Side-chain preferences of a minibinder against a farnesyl pyrophosphate synthase-like protein

The target was a farnesyl pyrophosphate synthase-like protein from Aculeata, possibly a single domain of it: MFRQVKIIALEIGYLAQVQDDYLDCFGDTEIFGKDGTDIQNGKCAWLIVVALQHATPEQRKILEECYGVADPEKVKRIQEIFNDLDLPKIYSIYEEEKYNMINARIQQISCGLPHSIFFNLLGKIYRRVS

The starting design was a helical minibinder of 80 residues: SREEELEREIVRLLEEIESLFLKIYRAFQDEFYRILKRFFKAIEDVDDIEEMLRVLKDLVSDLTELDKEIRRERRRRRRR

A model of the two together, with the target as the first chain:
Amino acid sequence: MFRQVKIIALEIGYLAQVQDDYLDCFGDTEIFGKDGTDIQNGKCAWLIVVALQHATPEQRKILEECYGVADPEKVKRIQEIFNDLDLPKIYSIYEEEKYNMINARIQQISCGLPHSIFFNLLGKIYRRVS
Amino acid sequence: SREEELEREIVRLLEEIESLFLKIYRAFQDEFYRILKRFFKAIEDVDDIEEMLRVLKDLVSDLTELDKEIRRERRRRRRR
């Protein structure tokens, strides 16, 4: 029983962390993608990992030179690449796929655990904008 | 058995957590999310059922305290 609770909670928590990484760069109360610090701090975040997987050799060189540098022009170069690679769309697909997979796993729990708490927790995370 | 008793306690705590989620979420989203992040971090290190019970009890405690803060704030607004 407790191992099933741990597995589901970890999967939801990982989605929440990826969402935090995404919102750091693309979250905005008024303006899209402008108030985060993960780029300047060189955080090993979901966005940079995915960007490096999809980048052309030219884009990869720029990512490697500009990421983790507290220079507004270099931060802007990173943000431009993130948009050129359409990372918001990639994230939206990822979030939906994880949501569906976690929901399916919750429905398969057979050890007498209430499913509604996990659905409610996942619902608080899924498509969160702030 | 003792394991069965601990497992029933897990279910009871999860039901209490769900009840608190429904009460709290709409009023204090930022603090609620910070409590969830602490819970997600704590769950990473759980290796047995007694550790799971401690983590769930901590989550119940955190959410209960937030619910009390919400009720105090509502009382202050009504006394203006």

The site was largely helical and hydrophobic. Target residues M1 to A16 lined one side and P114 to I125 the other, with charges at K6, D20, K124 and R128 and polar groups at S116 and N120. The binder's first helix ran from target M1 to K124, its second bridged the two sides, and the following loop and third helix covered target F2 to K6. All structures and effects on binding described here were computed, not measured. Each design was made from the running best and compared with it.

L36Y, in the second helix, was predicted to weaken binding. The leucine had rested against target L121, whereas the tyrosine variant could not be placed reliably. A larger, hydroxyl-bearing ring may have been a poor match for this nonpolar contact.

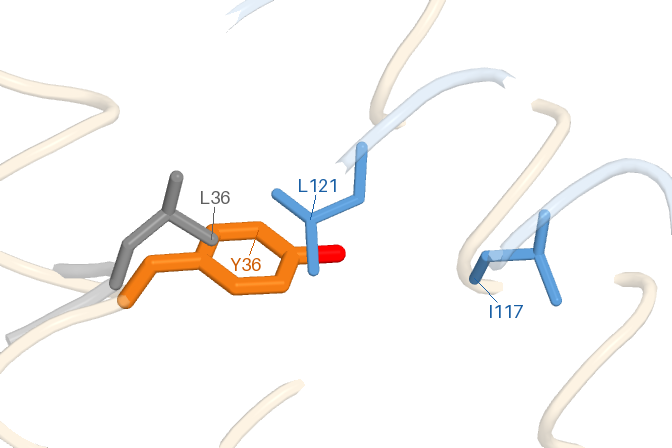
L36Y near target I117 and L121, with the old side chain in gray, the new one in orange and target residues in blue. Throughout, dashed lines are the polar contacts of just the one model drawn; the text goes by what most predictions agree on, which may be fewer bonds.

The second-helix pair F32W/Y33F scored above the starting design and became the running best. W32 kept the contact with target K124, while position 33 retained R128 and exchanged I125 for A16 and D20. Binder F40 shifted from target A16 to I125, and binder E18 gained a hydrogen bond to the backbone of I117. The aromatic rings may have fitted together better, although neither swap was tested alone.

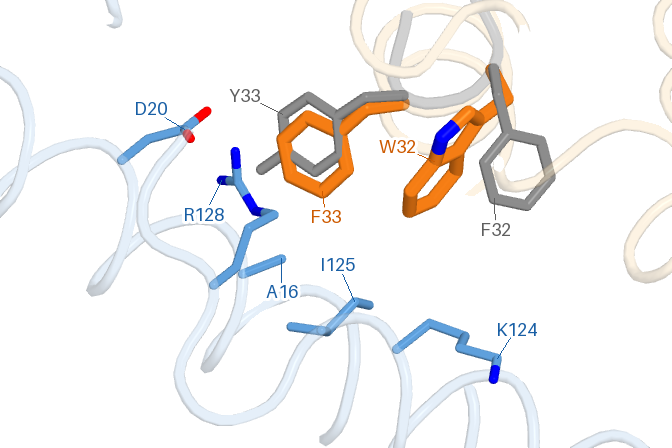
F32W/Y33F with target A16, D20, K124, I125 and R128.

I10W/E44D was predicted to impair binding severely. Binder I10, in the first helix, had touched target M1 and F2, and E44, in the second, had lain against L10. No dependable bound arrangement emerged, so crowding by tryptophan and the shorter reach of aspartate both remained possible causes.

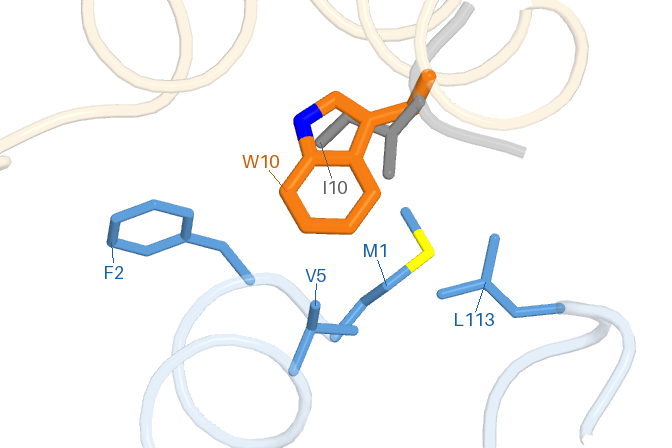
I10W beside target M1, F2, V5 and L113.

The design carrying F40L/I49V scored far below the running best. In the second helix, F40 had spanned target I12, G13, L121 and I125, but leucine reached only A9 and G13. V49, in the third helix, still met target F2. Loss of the ring that bridged the site was the likelier cause, though the swaps were not separated.

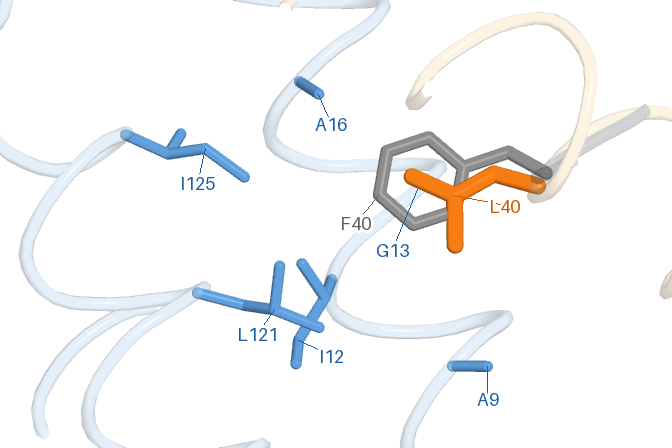
F40L among target A9, I12, G13, A16, L121 and I125.

For Q29L/F33Q, both in the second helix, the prediction was much weaker binding. Q29 had only grazed target S130, whereas F33 had contacted A16, D20 and R128. The variant's placement was uncertain, but exchanging a broad ring for a flexible amide plausibly removed useful packing.

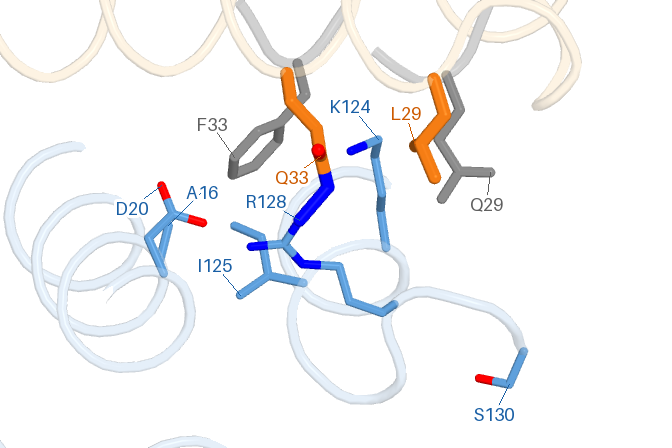
Q29L/F33Q with target A16, D20, K124, I125, R128 and S130.

E18D, which shortened an acidic side chain in the first helix, was predicted to be harmful. Aspartate preserved the hydrogen bonds to target S116 and N120 and the packing against S116 and I117, but lost the bond to the I117 backbone. Binder L14 and I17 picked up contacts with target I117 without making up the difference, which suggested that glutamate's reach mattered.

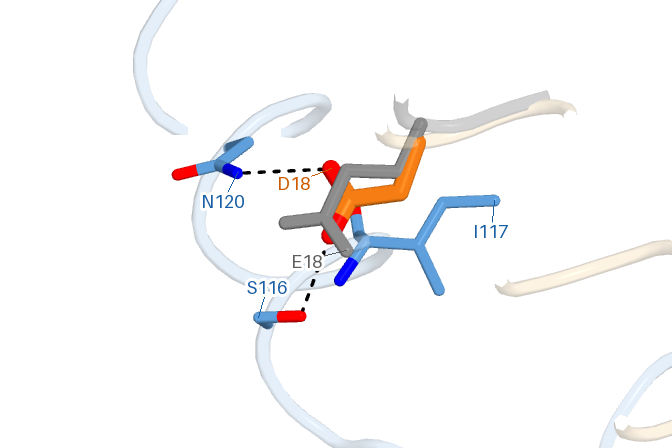
E18D next to target S116, I117 and N120.

The first-helix swaps L14F/E18A were predicted to weaken binding greatly. L14 had sat against target P114, and E18 had supplied hydrogen bonds at the polar edge of the site. Alanine's side chain cannot form such bonds and phenylalanine may have been too bulky, but without a reliable complex neither explanation could be checked.

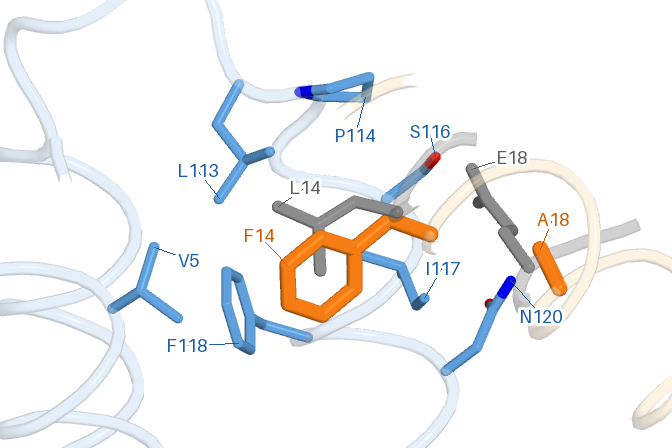
L14F/E18A near target V5, P114, S116, I117, F118 and N120.

With F40T/E44M, the design scored far below the running best. Threonine merely brushed target L10 and G13, giving up the ring's broad contact. M44 stayed on target L10 and made a backbone hydrogen bond to K6, while binder L36 and I43 lost target L121 and A9, respectively. This again pointed to a need for a large nonpolar residue at position 40, without excluding an effect of methionine.

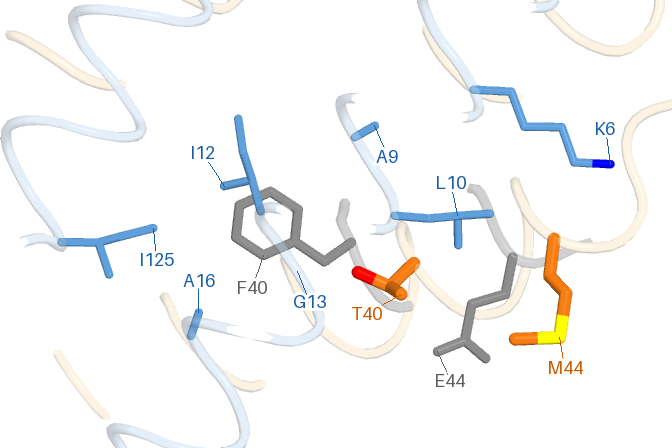
F40T/E44M with target K6, A9, L10, I12, G13, A16 and I125.

Y25E/M52Y was predicted to be very harmful. Y25, in the first helix, had leaned on target K124, and M52, in the third, had fitted among F2, V5 and K6. The new contacts could not be assigned. Any attraction between glutamate and the lysine may have been outweighed by losing the ring at 25 or forcing one in at 52.

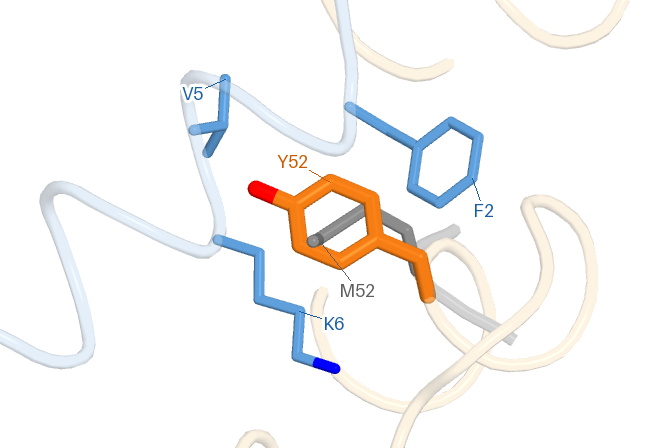
M52Y beside target F2, V5 and K6.

In the second helix, K37H/F39Y was predicted to impair binding sharply. K37 had formed a salt bridge with target D20, and F39 had covered A9. The variant found no well-defined position on the target. Histidine, shorter and mostly neutral, would probably sacrifice the salt bridge, while tyrosine would bring a hydroxyl toward a nonpolar surface.

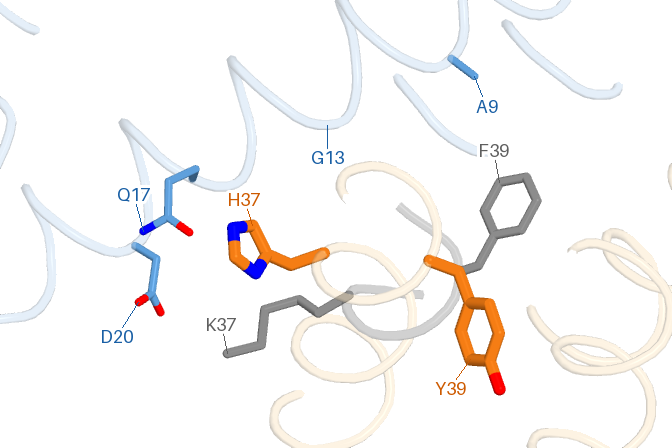
K37H/F39Y near target A9, G13, Q17 and D20.

L14H/L36Y scored far below the running best. The two leucines had contacted target P114 and L121, respectively, and their replacements could not be located with confidence. Both swaps put more polar rings at aliphatic contacts, and L36Y had already been unfavorable alone.

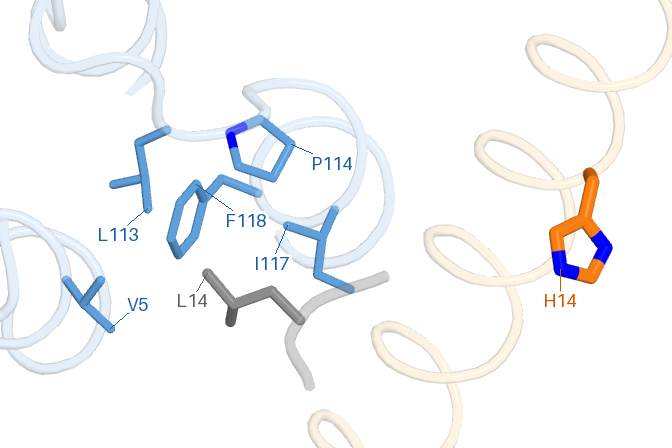
L14H, laid onto the earlier design's pose, with target V5, L113, P114, I117 and F118.

The single swap L14V was predicted to weaken binding greatly. Leucine had met target P114, but the valine variant gave no trustworthy complex. Hydrophobicity alone was apparently insufficient here, perhaps because valine is shorter and its branching near the backbone suits a helix less well.

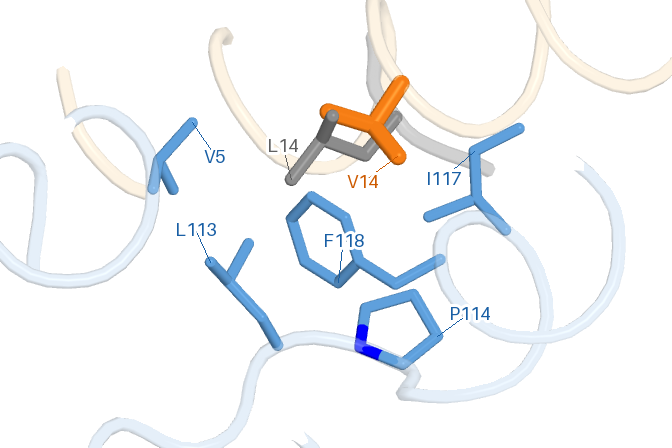
L14V among target V5, L113, P114, I117 and F118.

F21T/D48N was predicted to strengthen binding and was carried forward. In the first helix, F21 had touched target L121 and K124, and threonine kept only K124. Loop residue 48 remained marginally in contact with target F2. Binder W32 gained target L121 and F33 gained I125, although L14 lost P114 and E18 lost its bond to the I117 backbone. A smaller residue at 21 may have let the second helix's rings settle, but removing the charge at 48 could also have contributed.

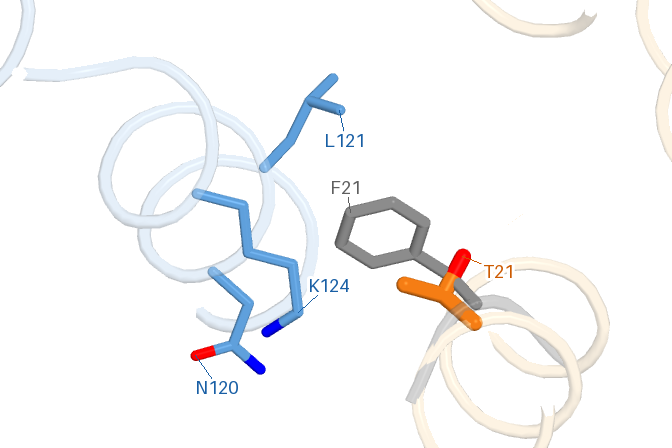
F21T next to target N120, L121 and K124.

On this new background, L36Y scored far below the running best. Tyrosine contacted target L121 just as leucine had, and binder I17 gained target I117. The contacts therefore did not explain the penalty, though its direction agreed with the earlier L36Y designs.

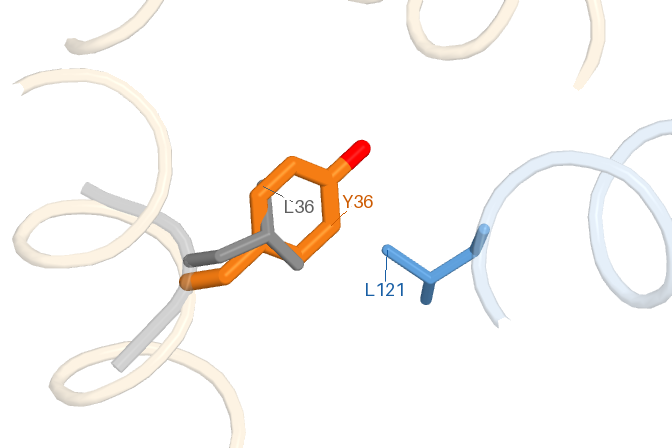
L36Y beside target L121.

D30Q/F40L, in the second helix, was predicted to be strongly harmful. Position 30 went from skimming target S130 to hydrogen bonding with the backbone of target F32. At position 40, leucine kept G13 and gained A9 but lost I12 and I125. Binder L36, I43 and E44 also lost packing, suggesting that the phenylalanine helped to seat the whole helix.

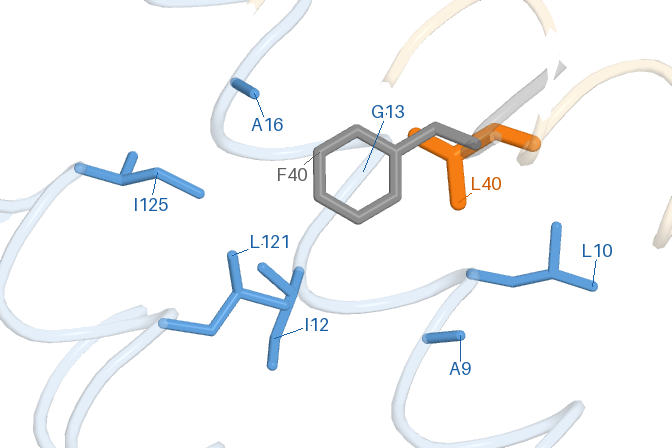
F40L with target A9, L10, I12, G13, A16, L121 and I125.

L22N, in the first helix, was predicted to improve binding and joined the running best. Leucine had made no persistent contact with the target, whereas asparagine formed a hydrogen bond to N120. Although binder F33 lost target A16, pairing two amides at the polar edge appeared to be worth more.

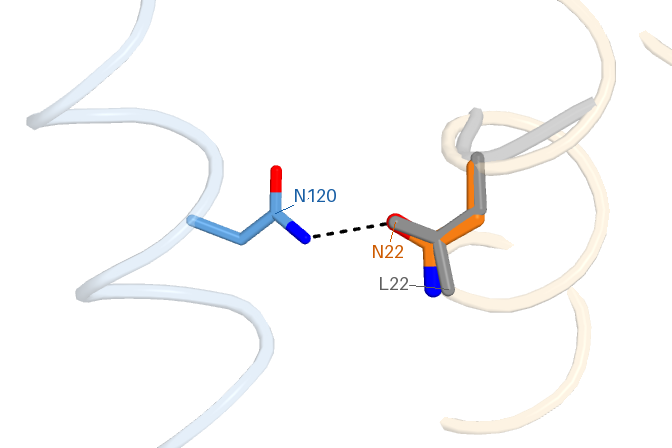
L22N beside target N120.

I43V, in the second helix, was predicted to be harmless, but it brought no clear gain and was not kept. Valine retained the contacts with target K6, A9 and L10, while binder E44 lost its backbone hydrogen bond to K6. Isoleucine's extra carbon thus seemed dispensable.

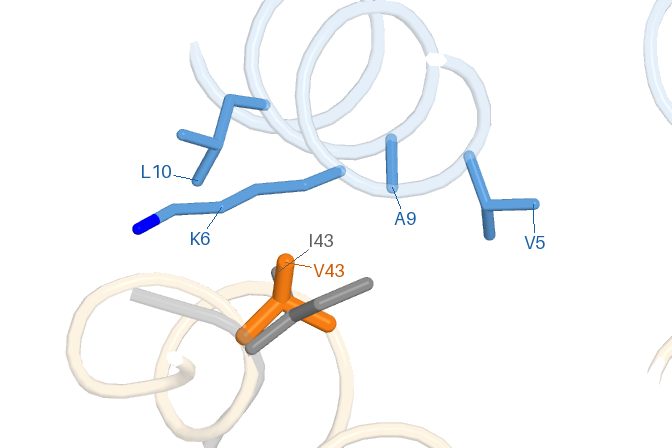
I43V near target V5, K6, A9 and L10.

The pair E7L/V46A was predicted to impair binding severely. L7, in the first helix, still touched target M1. In the loop, A46 preserved the backbone hydrogen bond to target K6 but no longer reached F2. Binder I10 lost target M1 and F2, and V11 lost M1, suggesting that one or both swaps loosened this end of the interface.

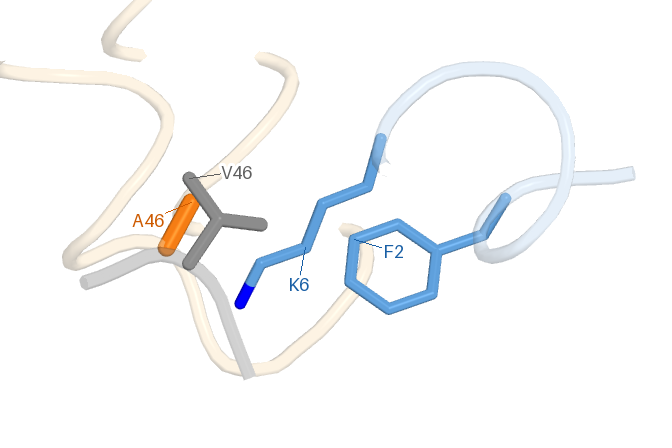
V46A with target F2 and K6.

D47E/E51D scored about level with the running best and was not retained. Loop residue 47 traded a salt bridge with target K6 for a glancing contact with F2, while position 51, in the third helix, had no lasting target contact in either form. That salt bridge therefore appeared to contribute little.

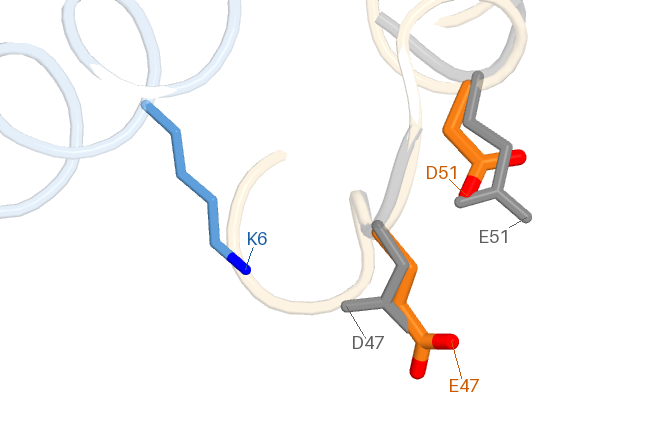
D47E/E51D with target K6.

The best design overall carried F21T/L22N/F32W/Y33F/D48N, scored far above the start and had a confidently predicted interface: SREEELEREIVRLLEEIESLTNKIYRAFQDEWFRILKRFFKAIEDVDNIEEMLRVLKDLVSDLTELDKEIRRERRRRRRR

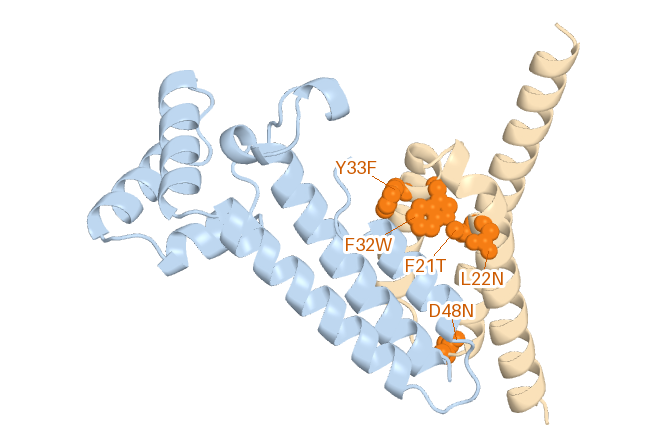
The whole final complex, with the target in pale blue, the binder in pale orange and side chains that differ from the start as orange spheres.

Taken together, the predictions favored a closely fitted hydrophobic center. On the binder, this meant phenylalanine at 40 spanning target I12, G13 and I125, leucine at 36 against L121, and leucine at 14, which in the final complex met P114, I117 and F118. Tryptophan at 32 and phenylalanine at 33 were favored as a pair over target L121 to R128, as was threonine at 21 together with asparagine at 48. At the polar edge, the preferred residues were glutamate at 18 for target S116 and asparagine at 22 for N120. The best design also kept I10, V46, I49 and M52 around target F2, Y25 on K124 and K37 opposite D20, although these were varied only in paired swaps.

The predictions tolerated valine at binder position 43 and exchanges of acidic residues at 47 and 51. They argued most directly against tyrosine at 36, valine at 14 and aspartate at 18, and every design with a smaller side chain at 40 scored far below the running best.